Designing a minibinder against the ferric uptake regulation protein

Target, ferric uptake regulation protein: MNIHRTLKRAGLRSTRARVLVLEFFQQHAHDHLSADRVYSLLNEEIRNVSLSTVYRVLNELTDAKLLSGLVFGGGHMAYELNDGARHDHIVCTVCGSIREFFDPEIEARQQAVAEDLDFSVSGRQLVVFGLCAECRDRGAHVKRAIPSSIAR

Starting binder: DAFRELYRIMKRVWREMDDDEDDLEEFFRRFRRAVRRSPRLSDEIKRRVDNASGRDLWRFLEEVLADEYQQ

Modelled complex:
């Protein structure tokens, strides 16, 4: 995918930092990365990108719908490439692992609920919180406080 | 409210800096100044921003971004 054309279509000039970050996510299309992780990985190979610039670019690319953000409690975010494919996320509350899924029956039920309440749907977001098999096998247990954090 | 004001300040500072300007200390200086001058932020928020180390300030700003993205 041509990064410069993609940025131009989004109304963004092709700065070094914008190209580097977007290219990084295109090479890691199914990864979910925090701003801190992006900063660390970029600066292992390419120096002189400040944390301020990483946050600015992530925000710009998310506003332009080139990236998507997933919020998982405690004010923490992960970013992923927005390649137009629809998917939802399930998150382990112990280790933070994230798995993608999409179920058209769930989406259809959400639409039906909105219609029953006389809403026009303009967007949806689904995140499921739970305990992954690896953490369960180590004896970990699901924490129940997550819904309050998400509602904020 | 406070998080929306902080988000607006953050975006304004980014717009005031050049697209390819990569100066962390300049961002911090402008951001802290804008927060200090805001009539919409409490003294507690202003103190938190003034007293935060660079890393702690970024963690706080991440909370601001997460709040905005959930709306």
């Amino acid at each position: 995918m041509n990064i410069h054309r993609t940025l131009k279509r989004a109304g963004l000039r092709s700065t070094r930092a914008r190209v580097l970050v977007l290219e990084f996510f295109q090479q890691h299309a199914h990864d979910h990365l925090s701003a801190d992780r992006v900063y660390s990985l970029l600066n292992e190979e390419i120096r002189n990108v400040s944390l301020s610039t990483v946050y600015r670019v992530l925000n710009e690319l998310t506003d332009a719908k080139l990236l998507s953000g997933l919020v998982f409690g405690g004010g923490h975010m992960a970013y992923e490439l927005n390649d137009g494919a629809r998917h939802d996320h399930i998150v382990c509350t112990v280790c933070g692992s994230i798995r993608e899924f999409f179920d058209p029956e769930i989406e259809a039920r959400q639409q039906a609920v909105a219609e029953d309440l006389d809403f026009s749907v303009s967007g949806r977001q689904l995140v499921v919180f739970g305990l992954c098999a690896e953490c369960r096998d180590r004896g970990a247990h699901v924490k129940r406080a997550i819904p309050s954090s998400i509602a904020r | 409210d406070a998080f929306r004001e902080l988000y607006r300040i953050m975006k304004r500072v980014w717009r005031e800096m050049d697209d390819d300007e990569d100066d962390l200390e300049e961002f911090f200086r402008r951001f802290r100044r804008a927060v200090r001058r805001s009539p919409r932020l409490s003294d507690e928020i202003k103190r938190r921003v003034d007293n935060a180390s660079g890393r702690d300030l970024w963690r706080f700003l991440e909370e601001v971004l997460a709040d905005e993205y959930q709306q």

All structures here are computer models, and all effects on binding are predicted from them rather than measured.

1. Problem: What does p.Asp20Tyr, in a binder loop, do to the starting design? Solution: It is predicted to weaken binding. Asp20 forms a salt bridge with target Arg13, which uncharged tyrosine cannot keep. That loss may be the cause, although the variant cannot be placed reliably on the target.

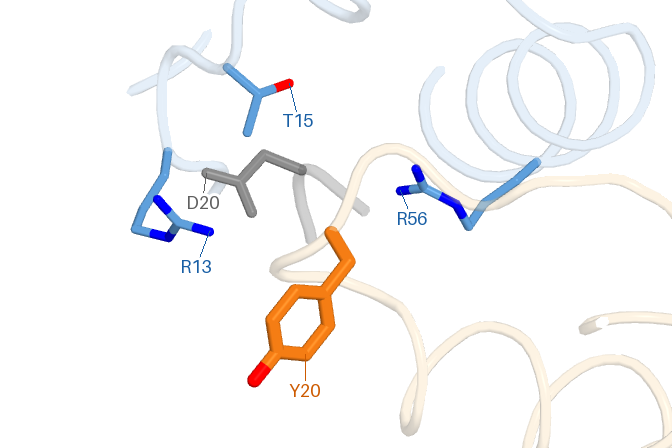
The p.Asp20Tyr site, with the old side chain in gray, the new one in orange, and target Arg13, Thr15 and Arg56 in blue. Each close-up shows one of several predicted models, with close polar atoms joined by dashes; the text goes by what most predictions agree on, which may be fewer bonds.

2. Problem: How does p.Trp14Asp/p.Leu24Arg/p.Arg55His, in binder helices 1, 2 and 4, fare? Solution: The combination is predicted to be harmful. In the incumbent, the best design so far, Trp14 lies against target Tyr55, Arg56 and Asn59, Leu24 touches target Ser52, and Arg55 pairs with target Asp36. Lost packing and lost charge pairing could both matter, but the new arrangement is uncertain and no single replacement can be blamed.

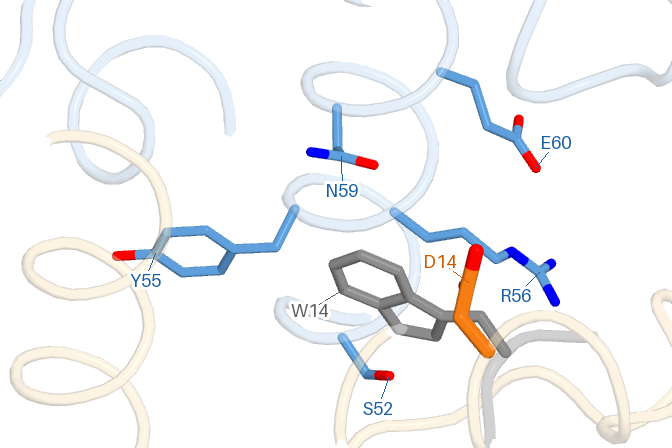
The p.Trp14Asp replacement, overlaid on the incumbent's pose, with target Tyr55, Arg56 and Asn59.

3. Problem: What follows from p.Tyr69His in binder helix 4? Solution: Binding is predicted to weaken. Tyr69 hydrogen-bonds to target Asn59 and rests against target Thr62, Met77 and Tyr79. The smaller, more polar histidine probably covers this patch less well, though its own contacts are unresolved.

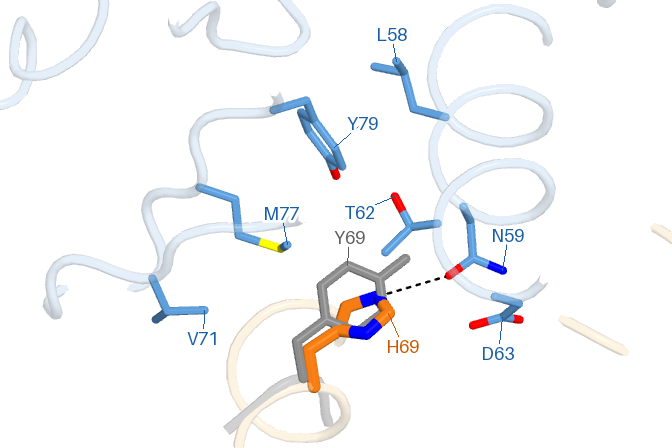
The p.Tyr69His site with target Asn59, Thr62, Met77 and Tyr79.

4. Problem: What is the effect of p.Glu62Val, also in helix 4? Solution: The replacement is predicted to be harmful. Glu62 only grazes target Tyr55, Gly75, His76 and Met77, and the variant has no dependable placement, so contacts explain little. Valine's low preference for helices may contribute.

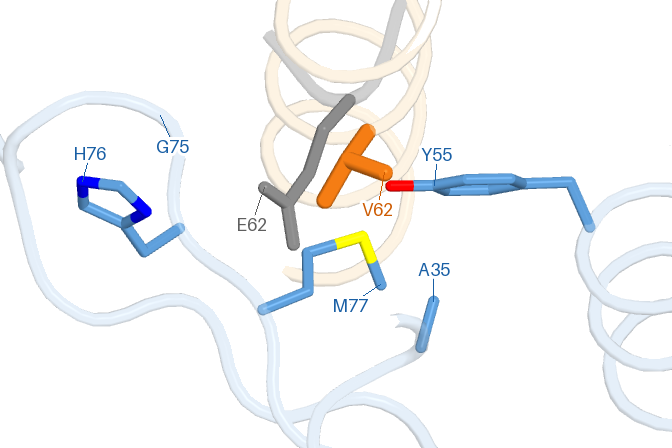
The p.Glu62Val replacement, overlaid on the incumbent's pose, with target Tyr55, Gly75, His76 and Met77.

5. Problem: How does p.Asp22Ile/p.Arg55Phe/p.Glu62Ser, spanning a binder loop and helix 4, compare? Solution: It is predicted to weaken binding. Asp22 touches target Val49 and hydrogen-bonds to target Ser50 and Thr53. An isoleucine side chain cannot form such bonds, nor can phenylalanine keep the salt bridge to target Asp36. How this variant sits is unclear, and the replacements' effects cannot be separated.

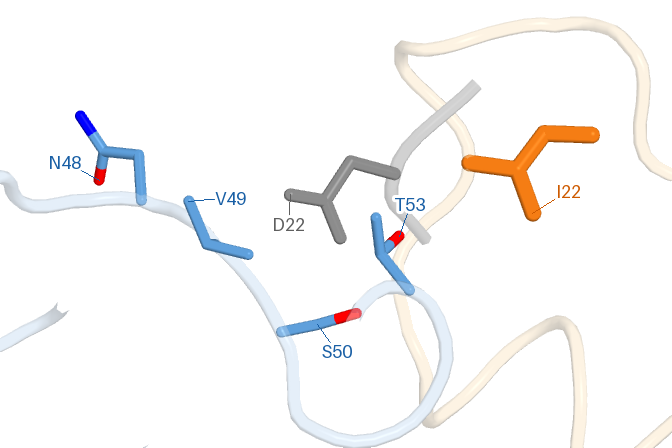
The p.Asp22Ile replacement, overlaid on the incumbent's pose, with target Val49, Ser50 and Thr53.

6. Problem: What happens with p.Trp58Phe in binder helix 4? Solution: It is predicted to strengthen binding, and this design becomes the incumbent. Both rings sit against target Leu51, Ser52 and Tyr55, while binder Asp22 loses its contact with target Val49. The smaller ring seems sufficient, but the contacts do not explain the gain.

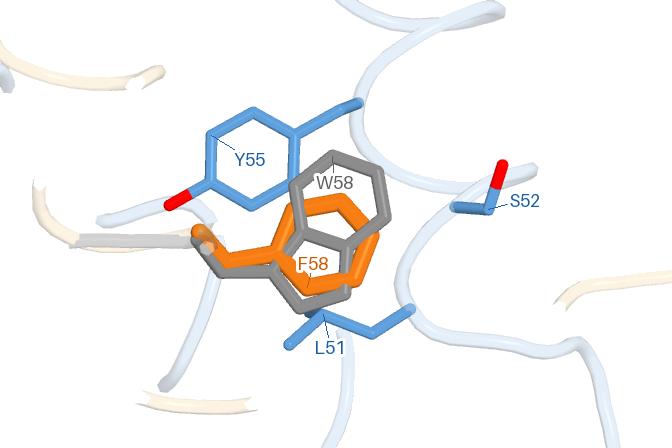
The p.Trp58Phe site with target Leu51, Ser52 and Tyr55.

7. Problem: What does p.Leu61Ile do in the same helix? Solution: It is predicted to be helpful and is carried forward. Leu61 has no persistent target contact, whereas Ile61 meets target Tyr55. Branching closer to the backbone may bring nonpolar surface within reach of that ring.

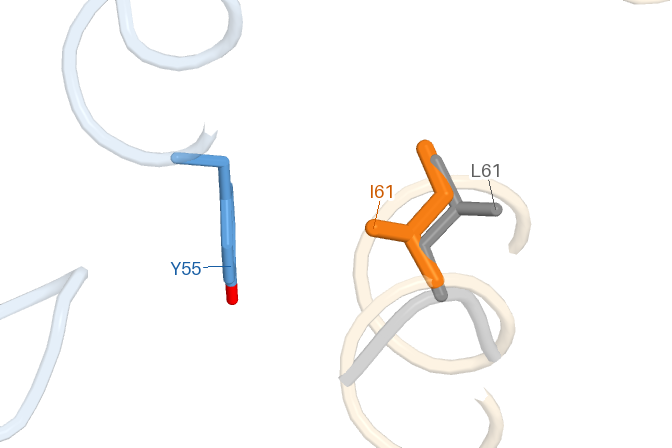
The p.Leu61Ile site with target Tyr55.

8. Problem: How does p.Asp1Ser/p.Arg48Glu/p.Glu63Met, at the binder's N-terminus and in helices 3 and 4, fare? Solution: The set is predicted to be harmless but no better, so the incumbent stays. Binder positions 1 and 48 make no lasting target contact before or after. Glu63 brushes target Gly75, and Met63 instead leans on target Ile150, without net benefit.

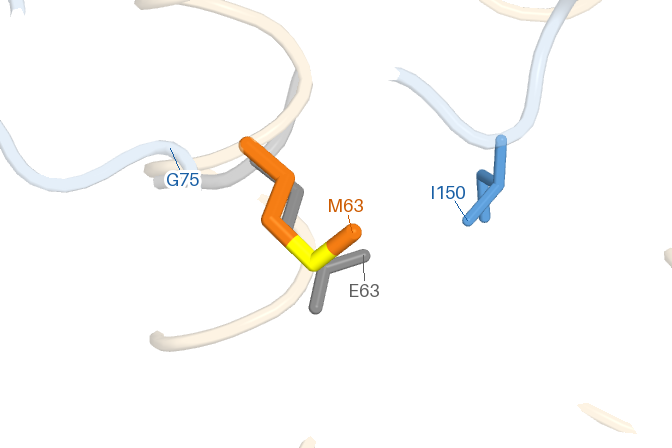
The p.Glu63Met site with target Gly75 and Ile150.

9. Problem: What if p.Phe58Trp restores the original ring, now alongside binder Ile61? Solution: Predicted binding is about the same, and Phe58 is kept. Either ring contacts target Leu51, Ser52 and Tyr55. Elsewhere, gains and losses may cancel: for example, binder Tyr7 gains a hydrogen bond to target Asp63, while binder Glu62 loses one to the backbone of target Met77. Phenylalanine's earlier advantage apparently depends on its neighbours.

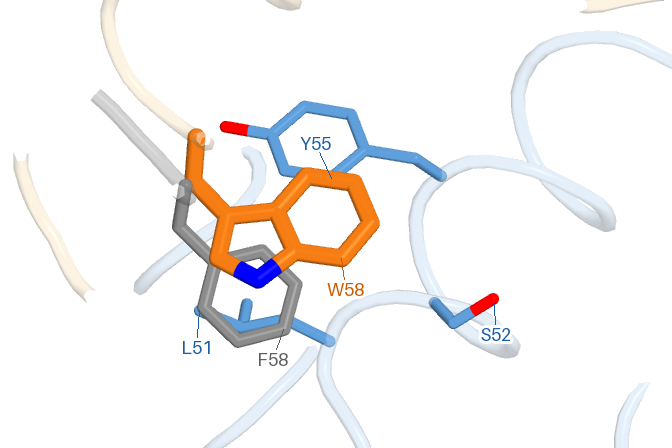
The p.Phe58Trp site with target Leu51, Ser52 and Tyr55.

10. Problem: What comes of p.Tyr69Arg in binder helix 4? Solution: It is predicted to weaken binding. Arginine retains contact with target Asn59, Thr62 and Met77 and adds a salt bridge to target Asp63. However, packing against target Tyr79 disappears, as does the hydrogen bond from binder Lys11 to target Asn59. Together with the histidine result, this suggests that tyrosine's large ring suits the patch better than a more polar group.

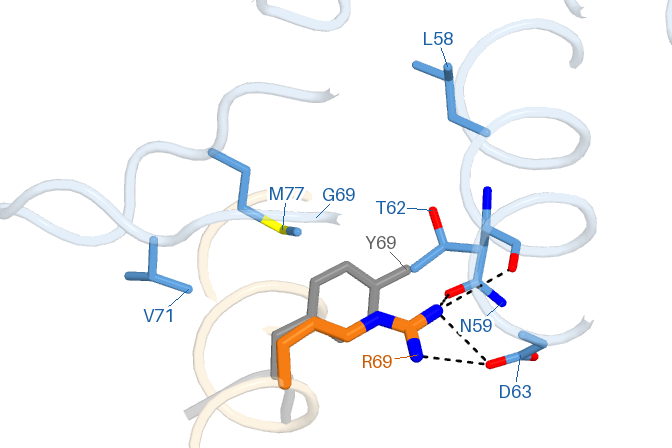
The p.Tyr69Arg site with target Asn59, Thr62, Asp63 and Met77.

11. Problem: How does p.Ala66Asn, in the same helix, affect the design? Solution: It is predicted to be very harmful. Ala66 nestles among target Val71, Gly75 and Met77. Asparagine adds a hydrogen bond to the Gly75 backbone but loses Val71, and binder Asp22 and Phe27 lose their packing against target Thr53 and Ser52, respectively. A larger, polar group in this tight spot probably shifts the binder.

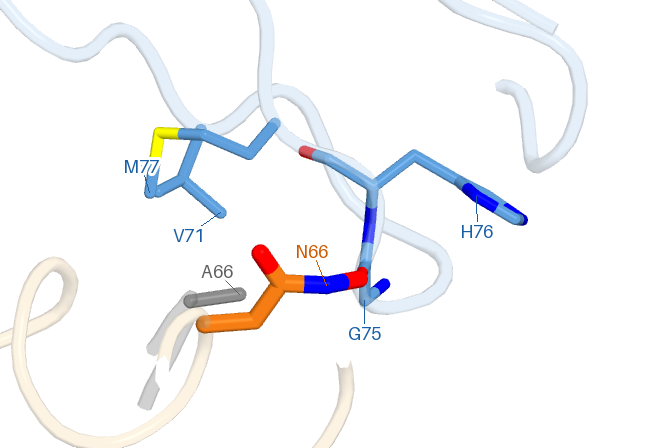
The p.Ala66Asn site with target Val71, Gly75 and Met77.

12. Problem: What does p.Arg59Gln in binder helix 4 change? Solution: It is predicted to be harmless, with no gain, and is not kept. Arg59 hydrogen-bonds to the backbone of target Gly74, while glutamine finds no regular partner. That bond appears dispensable.

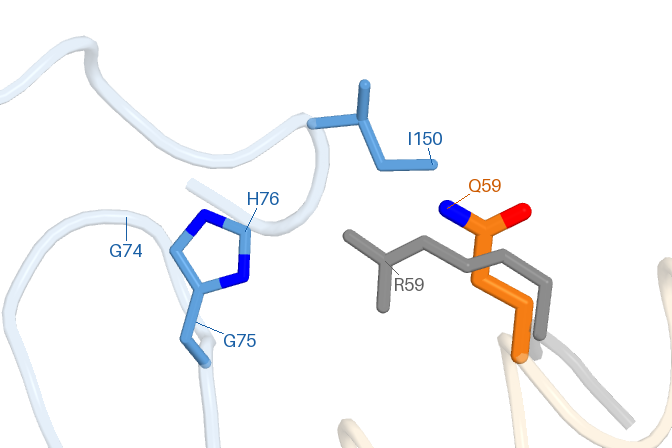
The p.Arg59Gln site with target Gly74, Gly75 and His76.

13. Problem: What is the effect of p.Trp14Gln in binder helix 1? Solution: Binding is predicted to weaken greatly. Trp14 spreads across target Tyr55, Arg56 and Asn59, and its backbone hydrogen-bonds to Arg56. The variant yields no trustworthy bound arrangement. The broad indole ring is probably an anchor that a flexible, polar side chain cannot replace.

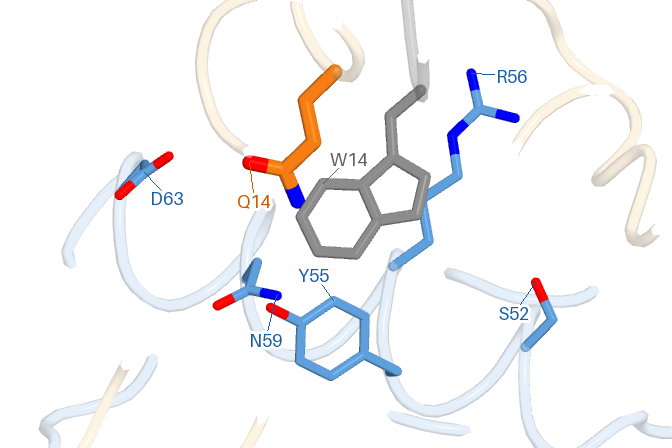
The p.Trp14Gln site with target Tyr55, Arg56 and Asn59.

14. Problem: How does p.Leu24Asp in binder helix 2 compare? Solution: It is predicted to leave binding about unchanged, and the incumbent stands. Leucine's packing against target Ser52 gives way to hydrogen bonds with target Ser50 and Ser52, while binder Asp22 stops packing against target Thr53. The new bonds may only repay the lost packing and the cost of stripping water from aspartate.

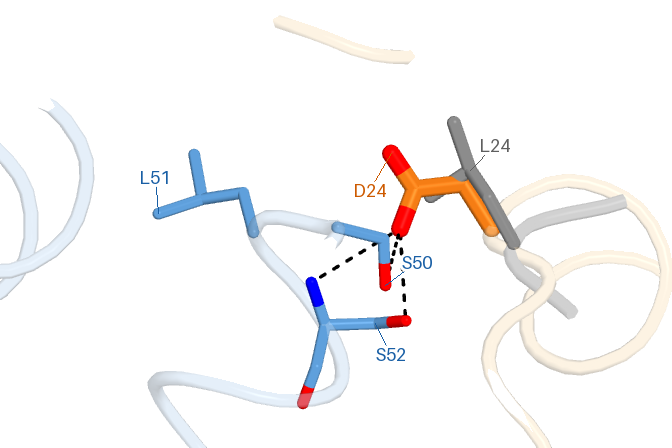
The p.Leu24Asp site with target Ser50, Leu51 and Ser52.

15. Problem: What happens with p.Glu63Lys in binder helix 4? Solution: The charge reversal is predicted to be harmful. Glu63 only skims target Gly75, and lysine makes no stable contact. Binder Asp22 again loses packing against target Thr53, but that also happens in harmless designs. Since the design containing Met63 is tolerated, the added positive charge may be responsible, perhaps by repelling target Arg152.

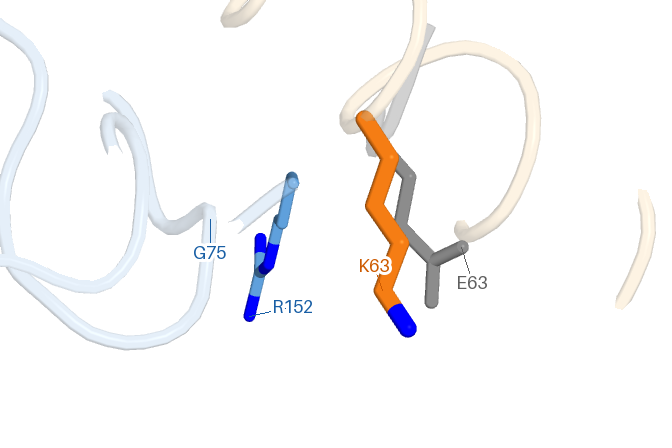
The p.Glu63Lys site with target Gly75 and Arg152.

16. Problem: What follows from p.Glu21Asn/p.Leu24Asp/p.Asp67Tyr, in a binder loop and helices 2 and 4? Solution: Together they are predicted to strengthen binding, and all are kept. Position 21 stays peripheral, trading a faint contact with target Arg56 for one with target Asn48. Asp24 replaces leucine's packing with hydrogen bonds to the backbone of target Leu51 and Ser52, at the start of a helix, where a negative charge is generally favorable. Tyr67 gives up a salt bridge to target Arg152 and finds no steady partner. Elsewhere, binder Trp14 and Tyr69 gain hydrogen bonds to target Ser52 and Gly69, respectively, while some bonds to target Arg56 and Asn59 vanish. Asp24 alone is neutral in design 14, so the gain presumably involves the other replacements, though none can be singled out.

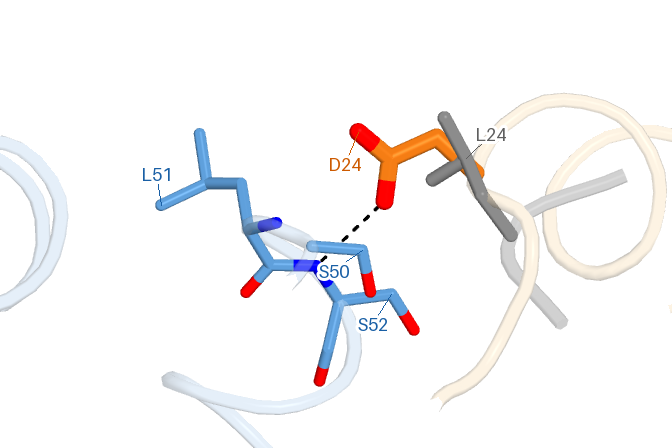
The p.Leu24Asp site in this combination, with target Ser50, Leu51 and Ser52.

The best design overall is design 16, which carries p.Glu21Asn/p.Leu24Asp/p.Trp58Phe/p.Leu61Ile/p.Asp67Tyr. Its interface is modelled with confidence, and it is predicted to bind far more strongly than the starting binder.

Final binder: DAFRELYRIMKRVWREMDDDNDDDEEFFRRFRRAVRRSPRLSDEIKRRVDNASGRDLFRFIEEVLAYEYQQ

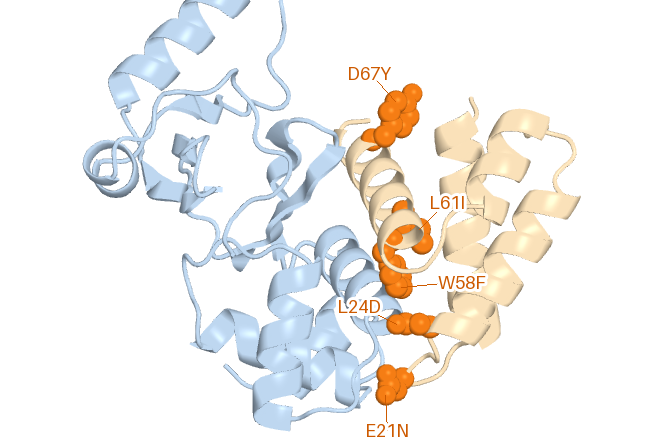
The whole final complex, with the target in pale blue, the binder in pale orange, and side chains that differ from the start as orange spheres.

The predictions favor a binder that covers the target helix bearing Ser52, Tyr55, Arg56 and Asn59 with aromatic and nonpolar side chains: tryptophan at binder position 14 and phenylalanine or tryptophan at 58, supported by Phe27 and Leu65. Isoleucine is preferred to leucine at 61, although its contact with target Tyr55 is not prominent in the final model. Against the target strands bearing Val71 and Met77, they favor a small alanine at binder position 66 and tyrosine at 69.

Around this core, the favored binder is acidic, with Asp20 near target Arg16, Asp22 paired with target Arg56, Asp24 at the start of the target helix, and Glu62 bonded to target Tyr55 and Met77. The predictions argue against smaller polar residues at binder position 14, a larger polar one at 66, histidine or arginine at 69, tyrosine at 20, valine at 62 and lysine at 63. They also warn against giving up snug packing at 66 or 69 for an extra hydrogen bond or salt bridge.